The target is phaiodactylipin, a phospholipase A2 from the venom of the scorpion Anuroctonus phaiodactylus. Its site for the binder combines a helical patch rich in aromatic side chains with neighbouring loops, which offer both hydrophobic surface and backbone groups for hydrogen bonding.

Target sequence: MVKRVSKEEMDALERSCSQPFEEERFLIVSGTKWCGNNNIAANYSDLGFLEADKCCRDHDHCDHIASGETKYGLENKGLFTILNCDCDEAFDHCLKEISNNVTTDIRQKGGAENVWRFYFQWYNANCYRLYCKDEKSARDEACTNQYAVVKKNFTVQ

The starting design was a helical minibinder of 67 residues: NRERLEEIAEKLIKRMVKNKKYTGKMGSMSELVSAFKKYLLDQAPVIKKEYGVEAEELVRVFSSMFQ

Computed backbone of the complex, before any changes:
Amino acid sequence: MVKRVSKEEMDALERSCSQPFEEERFLIVSGTKWCGNNNIAANYSDLGFLEADKCCRDHDHCDHIASGETKYGLENKGLFTILNCDCDEAFDHCLKEISNNVTTDIRQKGGAENVWRFYFQWYNANCYRLYCKDEKSARDEACTNQYAVVKKNFTVQ
Amino acid sequence: NRERLEEIAEKLIKRMVKNKKYTGKMGSMSELVSAFKKYLLDQAPVIKKEYGVEAEELVRVFSSMFQ
Repeated sequence: MVKRVSKEEMDALERSCSQPFEEERFLIVSGTKWCGNNNIAANYSDLGFLEADKCCRDHDHCDHIASGETKYGLENKGLFTILNCDCDEAFDHCLKEISNNVTTDIRQKGGAENVWRFYFQWYNANCYRLYCKDEKSARDEACTNQYAVVKKNFTVQ
Repeated sequence: NRERLEEIAEKLIKRMVKNKKYTGKMGSMSELVSAFKKYLLDQAPVIKKEYGVEAEELVRVFSSMFQ
């Protein structure tokens, strides 16, 4: 899913490399723009310095069931939105690809590890998995009777 | 000091997720981070009384995790 981009967001990109204020000591490039940091992406292709930011961007576009919403035959009676488990698994994989790569520099690893720790260790919400009542895959277009089941997230707890 | 502040933050997010005011429509990483920052600031008096720390300090420590 592609996020709309304003003209102001595009114009902000053009200023990214230009500021000779007191900043020779403080040429700060935003580490993340999709993970909830105050520095918000100007458009879909606008990523912060940290590779983990792409992982957050993808996670921001996941299918979800809001608190109190019924979807796929599941009423989310919980207090917070739950995401498709495929999305949380992809998020975990994306972050671990960064932190487990021996050639990745320490700041990139640290950023990915911090995002992972916050989401999977501190928060660690449940997710939902889709099934088809027929023998078809839940993702098969021919499946017209999907249902969701709440799952504990894949972390040790 | 940083480690203690992170431990406090971890306890506080577990408290936040029990409060529908902050958890309603959020589920993505970015929505969760934004809600937690707001929660910390809204709870500043309680945090100061219970832990003896300023909410702004917790927000700074938490935000620095993604810089």

Every structure and every effect on binding described here was predicted by computation, not measured.

At the start, all three binder helices met the aromatic patch formed by target F118, Y119, W122 and Y123. The binder loop after helix 1 ran along target L79, F80 and T81, and binder M29 sat among target C35, F91, V115, F118 and Y119. Each trial made one mutation in the best design so far, called the reference, and was compared with it.

Trial 1 made K37->N in helix 2, where the lysine only grazed target G36, N37 and N38. Predicted affinity decreased. The asparagine had faint contact with target E23 and L27, while binder F66 lost its backbone hydrogen bond to target T32 and picked up target V29. These small rearrangements did not clearly explain the loss.

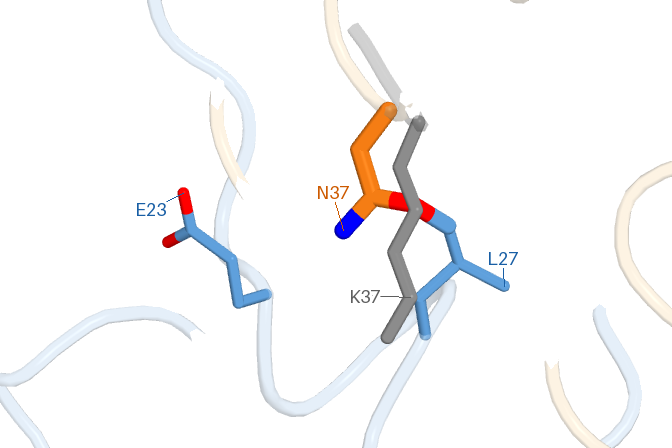
K37->N near target E23 and L27, with the old binder laid onto the new pose, the old side chain gray, the new one orange and target residues blue. Each close-up shows one of several predicted models, with close polar atoms joined by dashes; the text counts only contacts that most of the models share.

Trial 2 replaced the same peripheral lysine through K37->T. Predicted affinity stayed about level, and the reference was kept. Threonine found no lasting partner on the target, so the lysine's charge and reach seemed dispensable. The bond from binder F66 to target T32 vanished here too, which argued against blaming it alone for the asparagine result.

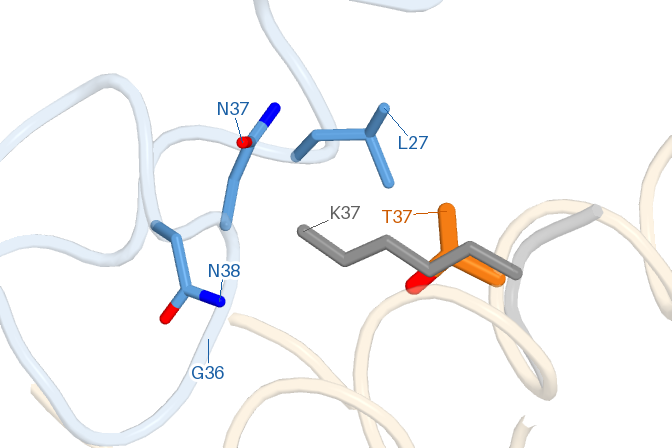
K37->T with target L27, G36, N37 and N38.

In trial 3, S30->A removed a helix 2 hydroxyl from a residue that lay against target C35 and hydrogen-bonded to target D60. There was little change in predicted affinity. Alanine made only glancing contacts, and binder S28 and M29 lost hydrogen bonds as well. Such bonds may bring little net gain when water can satisfy the same groups.

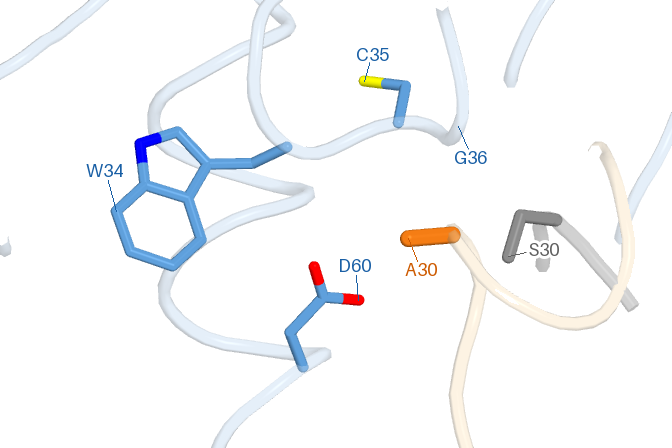
S30->A with target W34, C35, G36 and D60.

Trial 4 tested Q67->K at the binder's C-terminus, which brushed target G31, N37, L50 and R107. The mutation decreased predicted affinity. Lysine was only loosely associated with target F49 and L50. The added positive charge may have been unwelcome, but the contacts gave no clear cause.

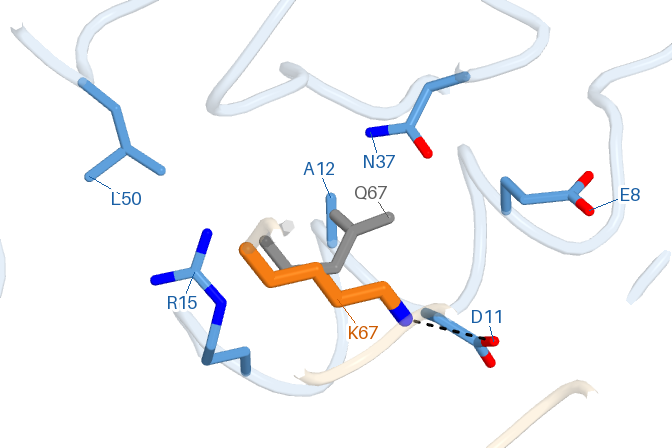
Q67->K with target E8, D11, A12, R15, N37 and L50.

Trial 5 turned to helix 1 with I13->R, replacing an isoleucine nestled among target F118, W122 and Y123. Predicted affinity decreased sharply, and the variant could not be placed reliably on the target. A long, charged side chain probably could not fill this aromatic pocket without a heavy cost for shedding its water.

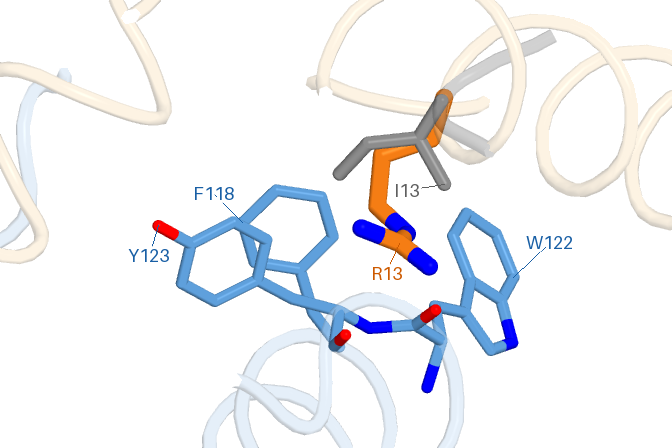
I13->R with target F118, W122 and Y123, the variant laid onto the earlier design's pose.

Trial 6 made T23->A in the binder loop, where threonine rested on target L79 and F80 and hydrogen-bonded to the L79 backbone. Predicted affinity increased, and this variant became the reference. Alanine still touched target L79, and neighbouring binder G24 now formed a hydrogen bond with it, backbone to backbone. The smaller side chain probably let the two main chains pair more closely.

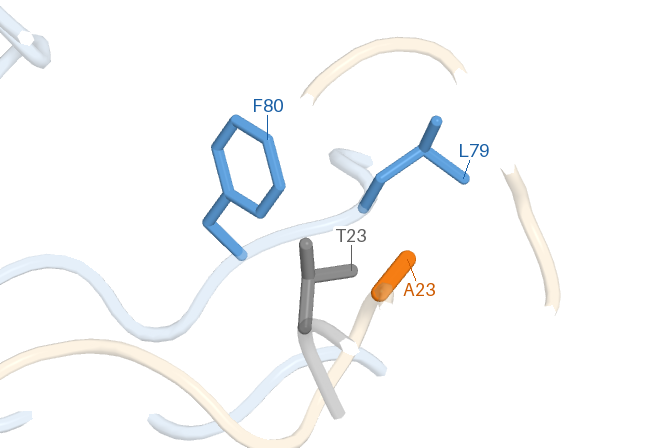
T23->A with target L79 and F80.

Trial 7 exchanged that alanine, still lying against target L79, through A23->Y. A decrease in predicted affinity followed, so alanine stayed. Tyrosine kept the L79 contact but gained no other firm partner, although binder M29 reached target C56. Taken with threonine, this suggested that the position suited a small side chain.

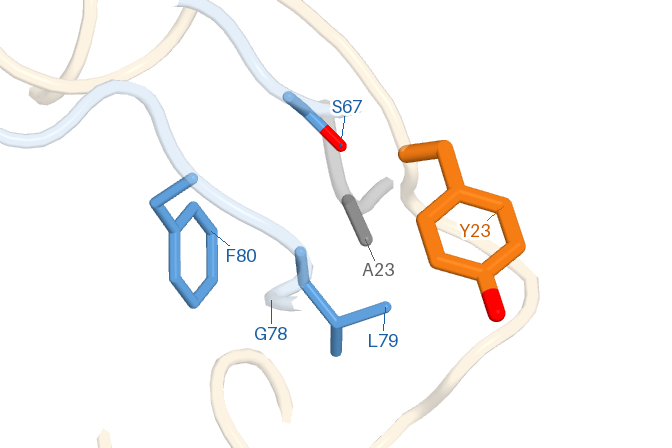
A23->Y with target S67, G78, L79 and F80.

In trial 8, M65->R changed a helix 3 methionine that leaned on target N114 and W122 and bonded to N114 through its own backbone. Predicted affinity decreased greatly. Arginine held no stable contact, the binder shifted, and the salt bridge from binder E6 to target R117 was lost. New contacts with target F26 and I28 did not compensate. Methionine's flexible, nonpolar chain had probably helped hold helix 3 against the tryptophan.

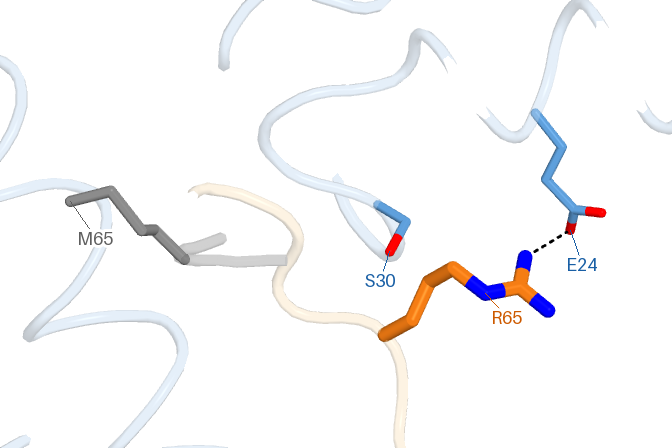
M65->R near target E24 and S30, with the old binder laid onto the new pose.

Trial 9, F66->Y, added a hydroxyl to the adjacent binder ring, which sat against target V115 and F118. The result was a large decrease in predicted affinity. The binder moved, the tyrosine lay against target R107 instead, and helix 2 lost contacts with target C35 and G36. The original niche may have lacked either room or a bonding partner for the polar tip.

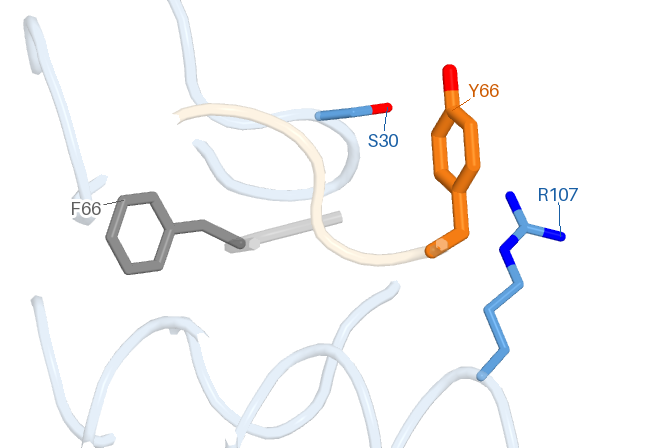
F66->Y near target S30 and R107, with the old binder laid onto the new pose.

Trial 11 aside for a moment

Trial 10 introduced V17->F in helix 1, where valine contacted target F80 and Y123. Predicted affinity decreased steeply. Phenylalanine kept both partners and added target W122, but binder E6 came off that tryptophan and binder S34 lost its hydrogen bond to target G36. The larger ring probably acted as a wedge, gaining contact locally while disturbing the fit elsewhere.

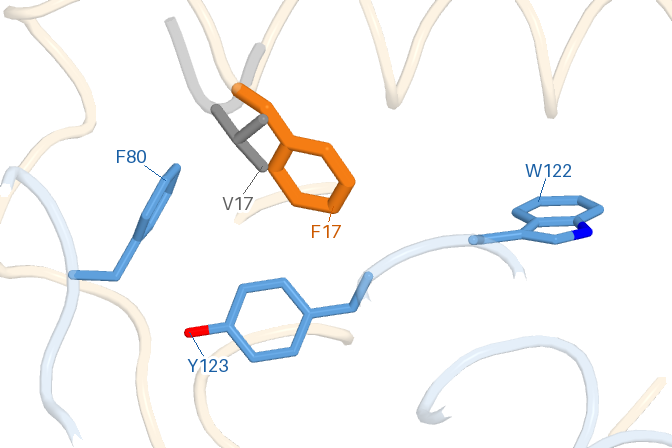
V17->F with target F80, W122 and Y123.

Trial 11 returned to the terminus with Q67->A. In the current reference, the glutamine's backbone hydrogen-bonded to target R107. Predicted affinity was essentially unchanged, and the mutation was not kept. Alanine merely skimmed target G31, F49 and L50. The glutamine side chain thus seemed unnecessary, and the earlier penalty was more likely due to introducing lysine.

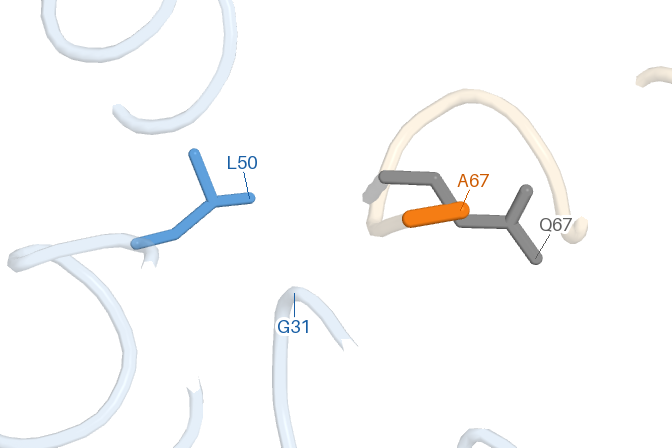
Q67->A with target G31 and L50.

For trial 12, V33->Y enlarged a helix 2 residue seated against target C35, G36 and F118. This decreased predicted affinity. Of those partners tyrosine retained only G36, and binder F62 lost contact with target W122. Compact valine apparently fitted between the target's loop and its aromatic helix in a way that a long ring could not.

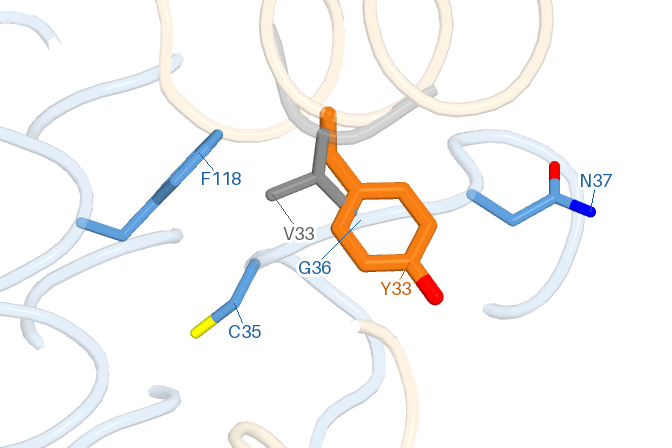
V33->Y with target C35, G36, N37 and F118.

Trial 13 made S34->Y one residue along, where serine hydrogen-bonded to the backbone of target G36. Predicted affinity held roughly steady, leaving the reference in place. Tyrosine gave up that bond and only grazed target N37. This position probably lay at the rim of the interface, with room for a bulky group to point into solvent.

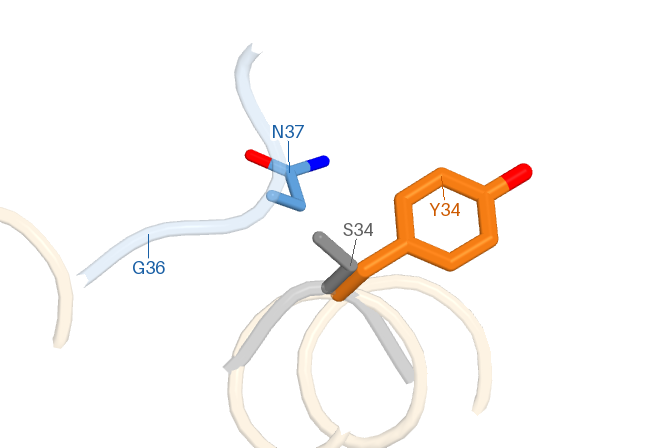
S34->Y with target G36 and N37.

In trial 14, G27->H gave a side chain to a binder loop position that had only faint contact with target T81, L83 and Y119. Predicted affinity increased, and the new reference carried T23->A + G27->H. Histidine hydrogen-bonded to the backbone of target D60 and settled against target H64 and T81. Binder M16, K25 and M29 also gained contacts with target F80, A66 and C56, respectively. Filling this space with a ring able both to pack and to hydrogen-bond apparently outweighed the losses, which included the backbone pairing of binder M26 with target T81 and the bond from binder S30 to target D60.

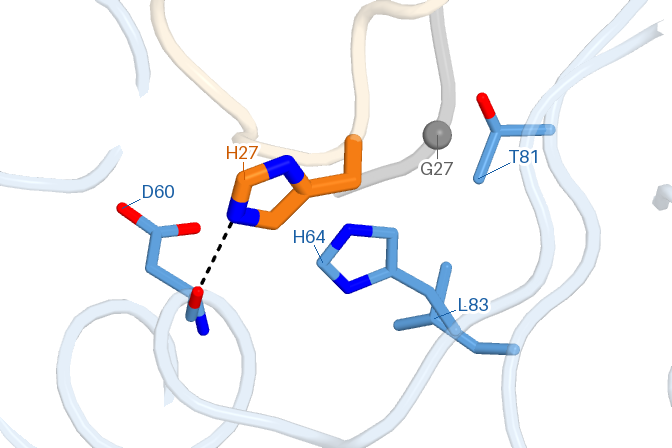
G27->H with target D60, H64, T81 and L83.

Trial 15 applied G24->A to the binder glycine whose backbone paired with that of target L79. No appreciable change in predicted affinity resulted, and glycine was retained. Alanine lost the bond and stayed only lightly in touch with target S67, L79, F80 and T81. That pairing therefore seemed dispensable, at least with binder H27 present.

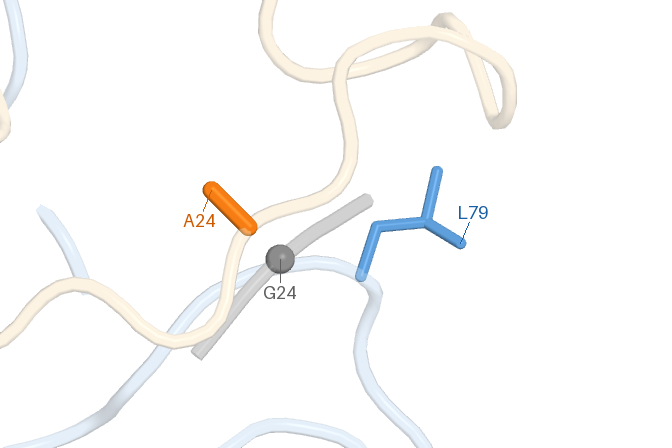
G24->A with target L79.

Trial 16 tested F66->I. In this reference, phenylalanine contacted target C35, V115 and F118, and its backbone bonded to target T32 and N37. Predicted affinity remained about the same, so the reference stood. Isoleucine lost the hydrogen bonds but kept the packing partners and added target G36. Nonpolar bulk seemed to matter more here than an aromatic ring.

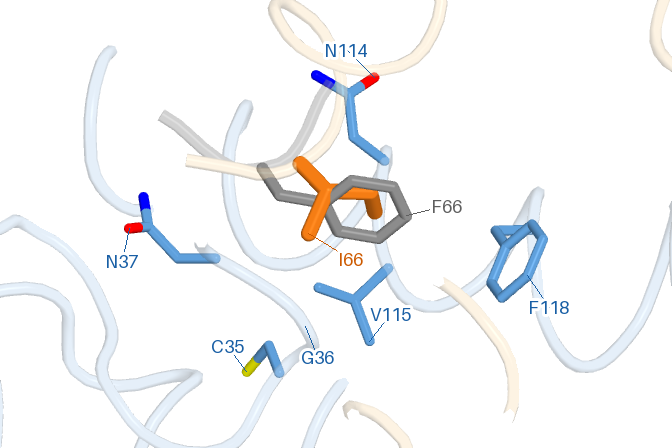
F66->I with target C35, G36, N37, N114, V115 and F118.

Trial 17, L32->I, swapped in an isomer for the helix 2 leucine that met target F118, Y119 and Y123. Predicted affinity decreased. Isoleucine held on to F118 and Y123 but no longer reached Y119. Branching closer to the backbone probably gave it a poorer shape for this pocket, despite equal size and similar hydrophobicity.

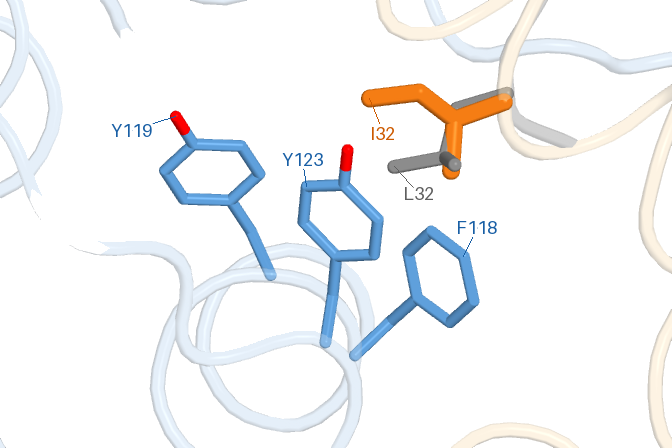
L32->I with target F118, Y119 and Y123, the old binder laid onto the new pose.

Trial 18 repeated F66->Y in the reference containing H27, where the phenylalanine lay against target C35, V115 and F118. Again predicted affinity decreased, though less severely. Tyrosine contacted target G36, N114 and V115 but left C35 and F118. Both tyrosine variants lost target F118 whereas isoleucine kept it, consistent with a niche that preferred a wholly nonpolar side chain.

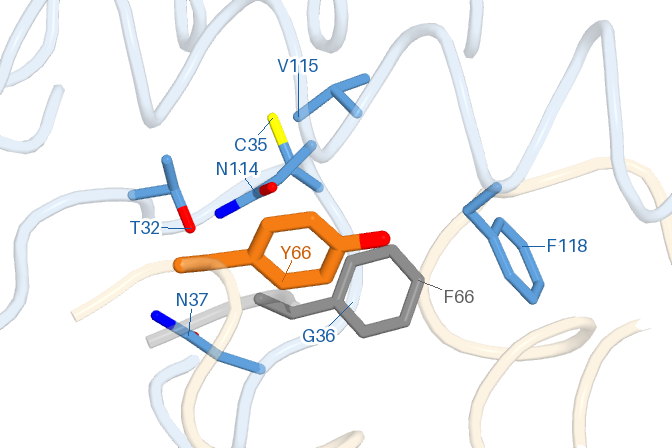
F66->Y with target T32, C35, G36, N37, N114, V115 and F118.

Trial 19 made M26->T in the binder loop, where methionine touched target F80 and bonded through its backbone to target T81. Predicted affinity barely moved, and methionine stayed. Threonine preserved both interactions and added a hydrogen bond to the T81 backbone. The new bond may only have repaid the cost of taking a hydroxyl out of water.

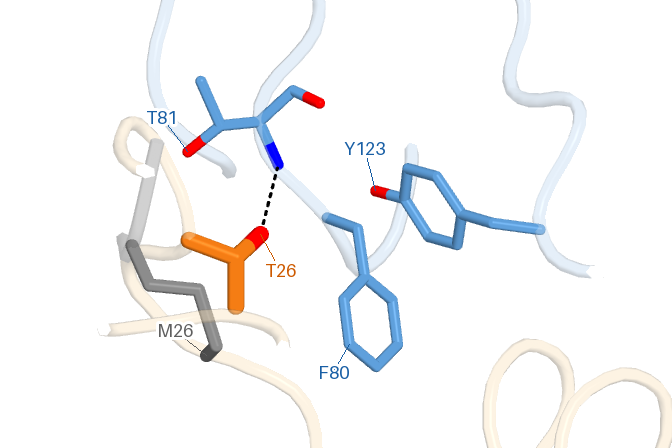
M26->T with target F80, T81 and Y123.

The best design overall was T23->A + G27->H, with a confidently modelled interface and a large increase in predicted affinity over the start.

Its sequence was: NRERLEEIAEKLIKRMVKNKKYAGKMHSMSELVSAFKKYLLDQAPVIKKEYGVEAEELVRVFSSMFQ

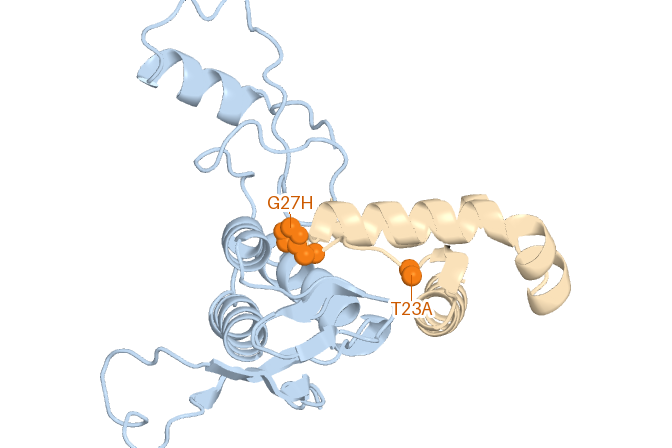
The whole final complex, with the target pale blue, the binder pale orange and the side chains from T23->A + G27->H as orange spheres.

Against this target, the predictions favored a closely fitted nonpolar face on the aromatic patch. On the binder, that meant isoleucine at 13, compact valines at 17 and 33, leucine at 32, methionine at 65, and phenylalanine or isoleucine at 66. Binder M29, F62 and the E6 salt bridge to target R117 also featured in the modelled interface, though no mutation tested them. The gains came in the binder loop, where the predictions favored a small residue at 23 beside target L79 and a histidine at 27 reaching target D60, H64 and T81.

Binder positions 24, 26, 30, 34, 37 and 67 each accepted a substitution with little predicted effect, although asparagine at 37 and lysine at 67 were unfavorable. Above all, the predictions argued against arginine at 13 or 65, large rings at 17, 23 or 33, branching next to the backbone at 32, and a hydroxyl on the ring at 66.